User: The target is a Staphylococcus helix-turn-helix domain-containing protein, or possibly one domain of it. The site is a mostly helical surface with an adjoining loop, and the binder is a nanobody.

Target: MTKRKNRDLIKFGSIVREHRMNLSLKKDTRSYFLDDRVRQGLIEYEDLSVKTLTNIENGYNLPSLSTLKILSTALEIDFFQLLADVYDYIPRQ

Starting nanobody: QVQLVESGGGLVQAGGSLRLACIASGRTDSIEYYAWFRQAPGKEREFVAAISARINTGYYGESVKGRFTISRDNAKNTVYLQMNRLKPEDTAVYFCAASTRSGGRVHRPELFDFWGQGTQVTVSS

Computed backbone of the complex, before any changes:
């Protein structure tokens, strides 16, 4: 179970990273992404930190539903589509 | 080795619709992304849309968001581009492309190792 949870969270995070990397942004860093999304009015500065995004993408944290909603807006992906993309990698425990 | 063949191009009036198809053959099992790019005369190749073969999520260039939809029929190894509300500025040669590399950046032509010959789309006013 612990090894399976680690694999699932790594795959979850890789999908989030892939969506960010597939945006046509000037730079592909997480800090630039978050700054750009704030400039576009998609999120607020306090909605998501670089550290939190890094931990999600690297598979250290499962985001809350609230954080996942913020991510869908920031990634410009329909929330229910983002859920479908990561569904198999949401740990049961 | 992957071969890509586009079809569905043609002449259409502004406001109309076209559906492009791209049939993939060869070693398609390792493809991570399919994409459409376009090039108008005298302009650089422009990203239109891409689809992840793994999770079936579409990505779109800003100029086509809300008007174009990329999709796949996995059984037929075919990628589609549904183009609605066409404008004269959509006039271009449309190329299908494929990549075996993961990790994103589908808007960059350099990601793609396999390219079709292109199909002409002409939108008259």

How do they meet?

Model: All structures and outcomes here come from a prediction model, so real binding may differ. Numbering is sequential, not by an antibody scheme. The nanobody's CDR1 and CDR2 loops reach target Glu18, with CDR2 also meeting His19, Asn22 and Asp85. CDR3 lies along target Met21, Asn22, Ser24 and Asp28.

User: Binder Thr57, in CDR2, rests on target His19 and hydrogen-bonds to Asp85. What does T57K do?

Model: Predicted affinity is far lower, and the model cannot place the nanobody confidently. Lysine may be too long to replace that hydrogen bond. The starting sequence remains the working design.

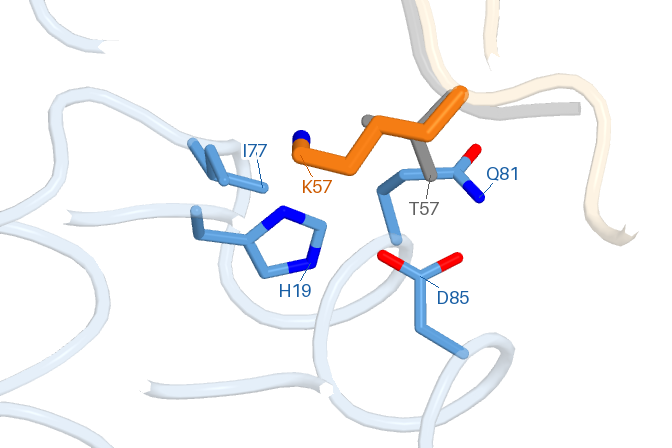
T57K overlaid on the earlier pose near target His19 and Asp85, with the old side chain gray, the new orange and target residues blue. These views use one predicted model apiece and draw its polar contacts as dashes; the text counts only contacts that most of the models share.

User: Binder Tyr59 packs against and hydrogen-bonds to target His19 and Asn22, while binder His107 leans on target Ser24. What about Y59P with H107I?

Model: The calculation strongly disfavors the pair, and no reliable pose emerges. Proline removes the ring and hydroxyl and may distort CDR2, though either mutation could be responsible.

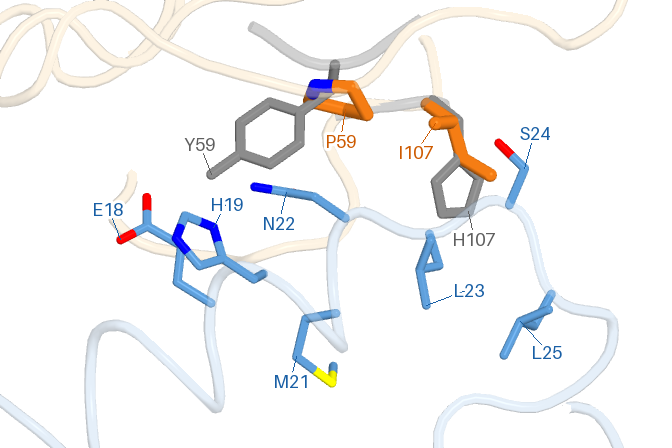
Y59P and H107I overlaid on the earlier pose near target His19, Asn22 and Ser24.

User: And Y59L with G103N, where the CDR3 glycine just grazes target Met21?

Model: This variant is far inferior by the score, with uncertain docking. Leucine cannot supply tyrosine's hydrogen bonds, and asparagine might crowd the loop.

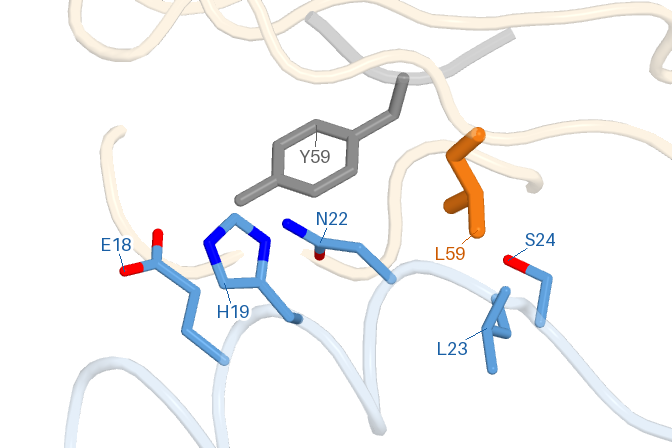
Y59L near target His19 and Asn22.

User: Does T57I, at the threonine beside target His19 and Asp85, change things?

Model: It is predicted to weaken binding greatly, leaving the pose unresolved. Isoleucine is branched like threonine but lacks its hydroxyl, suggesting that the bond to Asp85 matters in this arrangement.

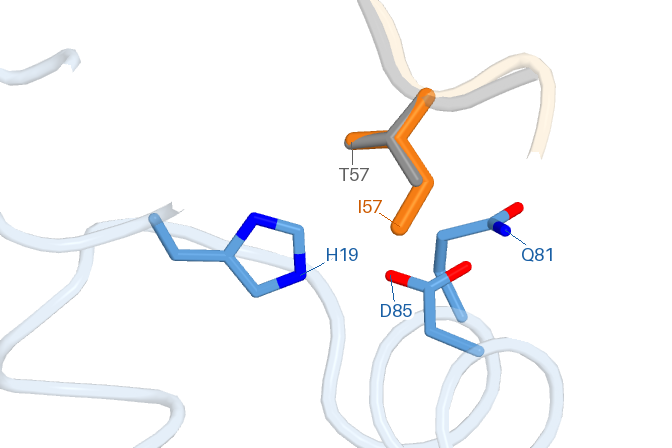
T57I overlaid on the earlier pose near target His19 and Asp85.

User: Binder Ser52 lightly contacts target Glu18. How does S52E fare with Y59F, which removes the tyrosine's hydroxyl?

Model: Predicted affinity is much lower, and the placement is unreliable. Glutamate could repel Glu18, while phenylalanine forfeits the side-chain hydrogen bonding; their effects cannot be separated.

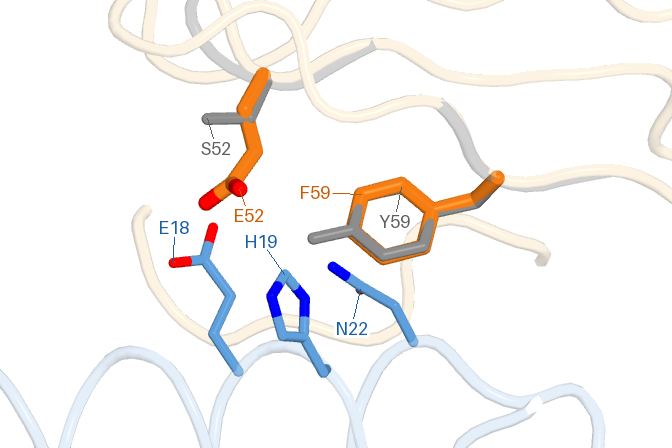
S52E and Y59F overlaid on the earlier pose near target Glu18, His19 and Asn22.

User: Binder Ile55 sits against target Asp85. What happens with I55M and Y59K?

Model: Together they are heavily disfavored by the calculation, which settles on no clear complex. Losing Tyr59 is a plausible cause, shared with the other variants there, although it never changes alone.

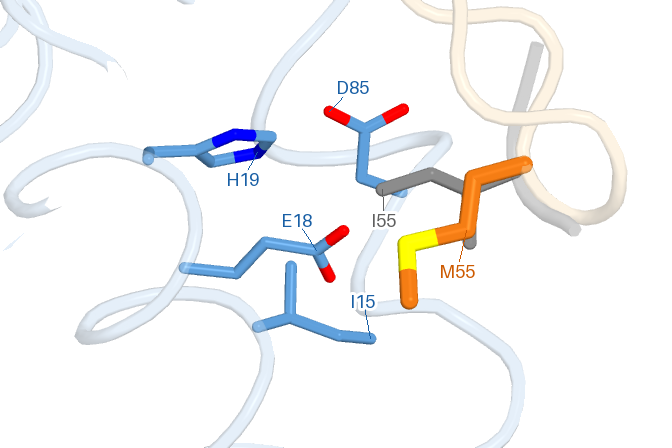
I55M overlaid on the earlier pose near target Ile15, Glu18 and Asp85.

User: In CDR3, Gly104 brushes target Met21 and Asn22. Binder Arg105 hydrogen-bonds to both through its backbone, lies against Met21 and forms a salt bridge with target Asp28. What about G104Y with R105T?

Model: The combination is predicted to weaken binding sharply, and its contacts cannot be assigned. Threonine cannot make the salt bridge, and tyrosine may be too bulky.

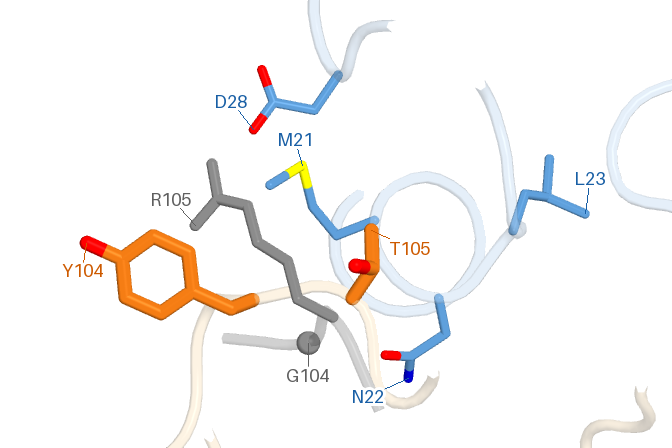
G104Y and R105T overlaid on the earlier pose near target Met21, Asn22 and Asp28.

User: And replacing only that arginine, with R105V?

Model: By the score it is greatly inferior, again without a dependable pose. Arginine's reach and positive charge probably both help it span target Met21 and Asp28.

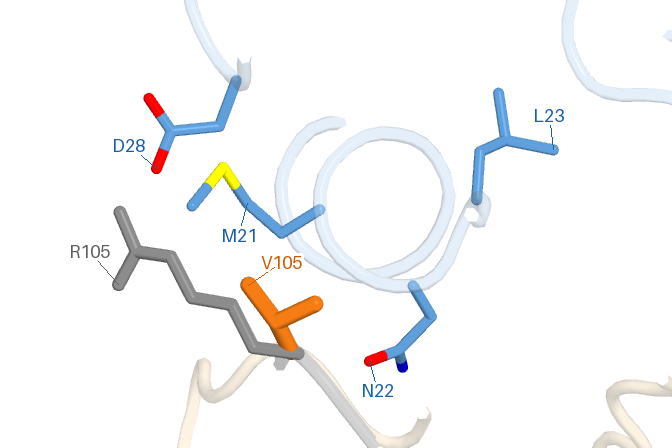
R105V overlaid on the earlier pose near target Met21 and Asp28.

User: Binder Arg54, in CDR2, forms a salt bridge with target Glu18. What comes of R54L with H107A, at the histidine touching target Ser24?

Model: Predicted affinity is higher, and this becomes the working design. Leu54 nestles against target Lys11, Ile15 and Tyr89, while Ala107 makes no lasting contact. Binder Glu32 gains a salt bridge with target Lys11, Ser52 hydrogen-bonds to target Glu18, and Ile55 packs against that glutamate. Binder Thr57 loses both its contacts, and Tyr59 its hydrogen bond to target His19. Hydrophobic packing may outweigh these losses, but neither mutation is isolated.

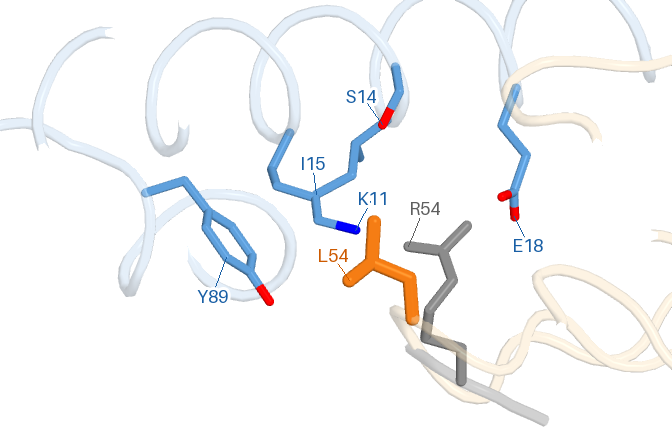
R54L among target Lys11, Ile15, Glu18 and Tyr89.

User: Binder Ser52 now bonds to target Glu18, and binder Gly103 skims target Ser14, Arg17, Glu18 and Met21. What do S52H and G103D do?

Model: The calculation disfavors them by a wide margin and leaves the docking in doubt. Histidine may not fit serine's space, and aspartate could repel Glu18.

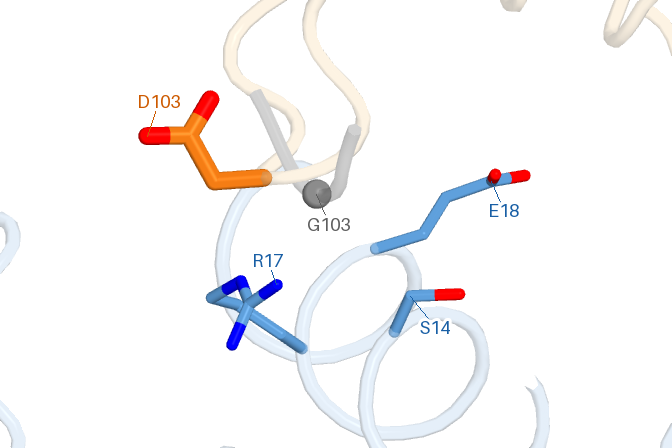
G103D overlaid on the earlier pose near target Ser14, Arg17 and Glu18.

User: What if S52G simply removes that serine's side chain?

Model: Predicted affinity is far lower, with no trustworthy placement. The hydroxyl's bond to target Glu18 seems important, though glycine could also loosen CDR2.

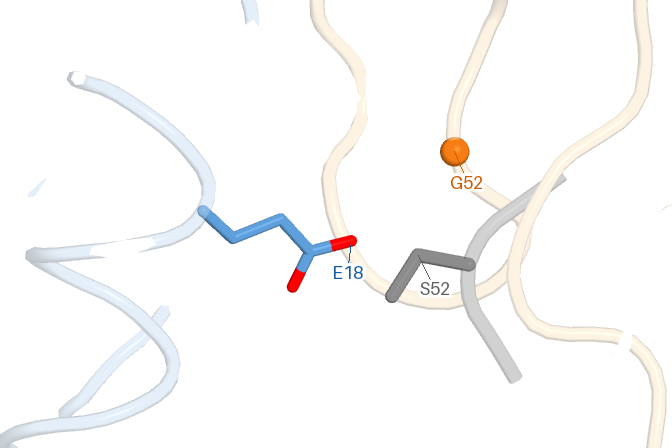
S52G beside target Glu18.

User: Binder Ser102, in CDR3, makes glancing contact with target Ser14 and Arg17. How does S102L do?

Model: It is predicted to strengthen binding and joins the working design. Leucine packs against Ser14, probably covering helix surface that serine leaves exposed.

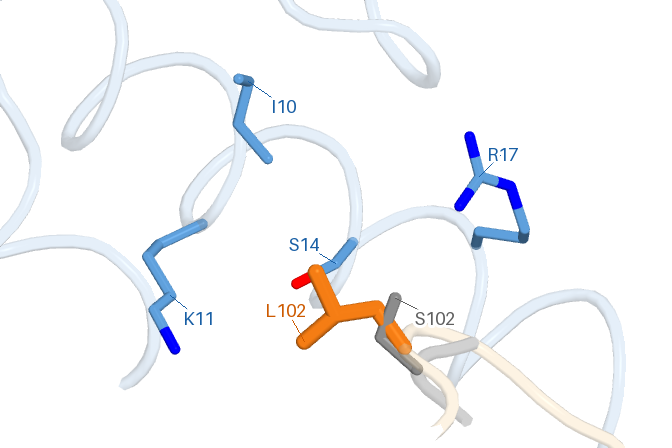
S102L near target Ser14 and Arg17.

User: Binder Val106 rests on target Asn22 and bonds to it through the backbone. What about V106E with G103N, at the glycine skimming the helix?

Model: The variant is far inferior by the score, and its pose is uncertain. Position 103 may lack room for a side chain, or glutamate may sit badly near target Asp28.

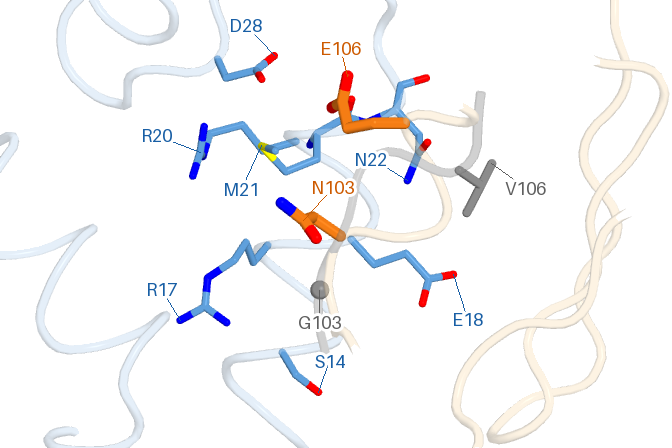
G103N and V106E overlaid on the earlier pose near target Glu18, Asn22 and Asp28.

User: Binder Gly58, in CDR2, has no consistent target contact. Does G58A matter?

Model: Predicted affinity is essentially unchanged, so glycine stays. Alanine also stays clear of the target, which likely explains the indifference.

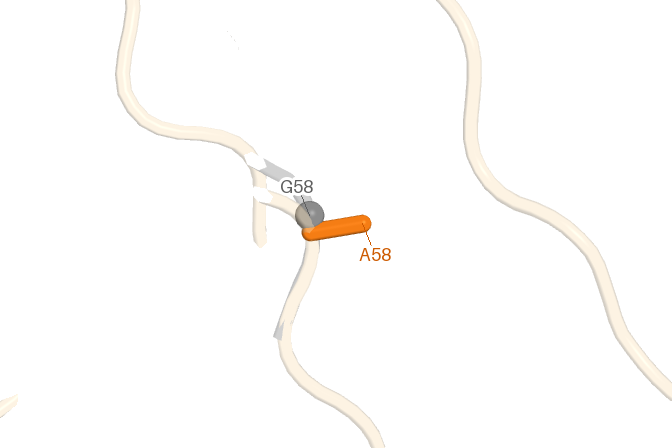
G58A, with no target residue close enough to draw.

User: Neither Thr57 nor CDR3's Leu111 steadily touches the target now. What about T57K with L111F?

Model: The calculation rates them about level with the working design, and neither is kept. Lys57 packs against target His19, Phe111 stays away, and binder Arg105 loses its packing on target Met21. Lysine is perhaps tolerated because threonine's bond to target Asp85 is already gone.

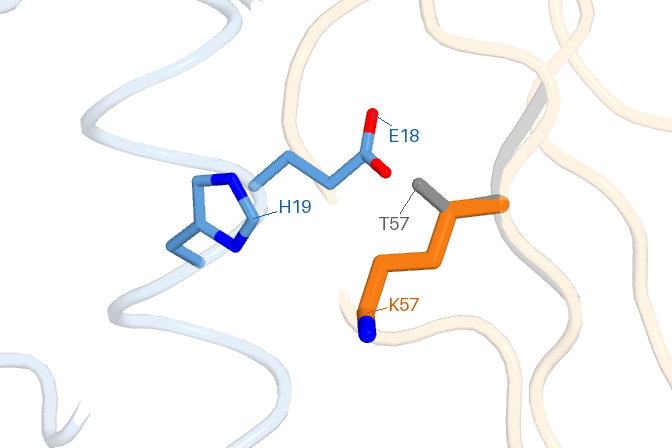
T57K near target Glu18 and His19.

User: And T57K with A53L, at another CDR2 residue without steady target contact?

Model: This pair is favored by the calculation and carried forward. Lys57 only grazes target His19, Leu53 makes no persistent contact, and binder Val106 stops packing on target Asn22. The contacts do not explain the gain.

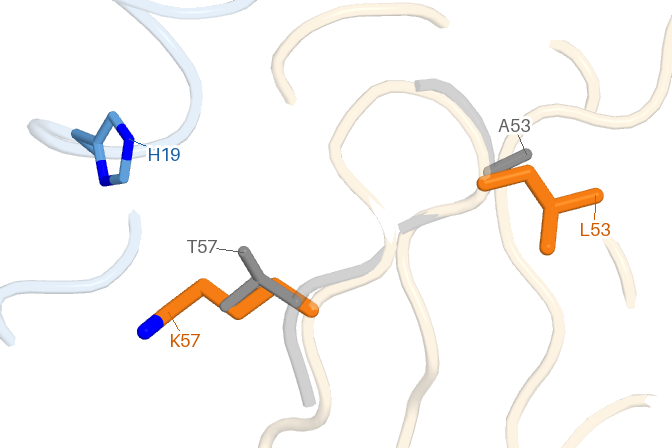
T57K and A53L, with target His19.

User: Which design is best overall?

Model: The one carrying A53L, R54L, T57K, S102L and H107A. Its predicted affinity is far higher than at the start, and its interface is modelled confidently.

Final nanobody: QVQLVESGGGLVQAGGSLRLACIASGRTDSIEYYAWFRQAPGKEREFVAAISLLINKGYYGESVKGRFTISRDNAKNTVYLQMNRLKPEDTAVYFCAASTRLGGRVARPELFDFWGQGTQVTVSS

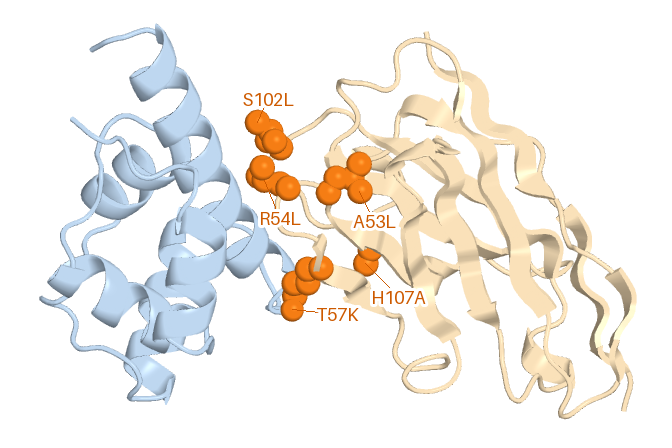
The final complex, target pale blue and binder pale orange, with changed side chains as orange spheres.

User: What does this target want from a binder?

Model: The predictions favor hydrogen-bond donors around target Glu18, supplied by binder Tyr33, Ser52 and Tyr59. Beside them, hydrophobic Leu54 and Ile55 cover target Ile15, with Leu54 reaching Lys11 and Tyr89, and binder Leu102 covers target Ser14. Complementary charges flank this core: binder Glu32 meets target Lys11, and binder Arg105 and Arg108 meet target Asp28. The backbone of binder Gly104 and Val106 holds target Asn22.

They argue against removing the Ser52 hydroxyl, shortening Arg105, or replacing Thr57 while it bonds to target Asp85. Less certainly, since the evidence comes from paired mutations, they favor keeping Tyr59 and the glycines at 103 and 104, and avoiding acidic side chains near target Glu18.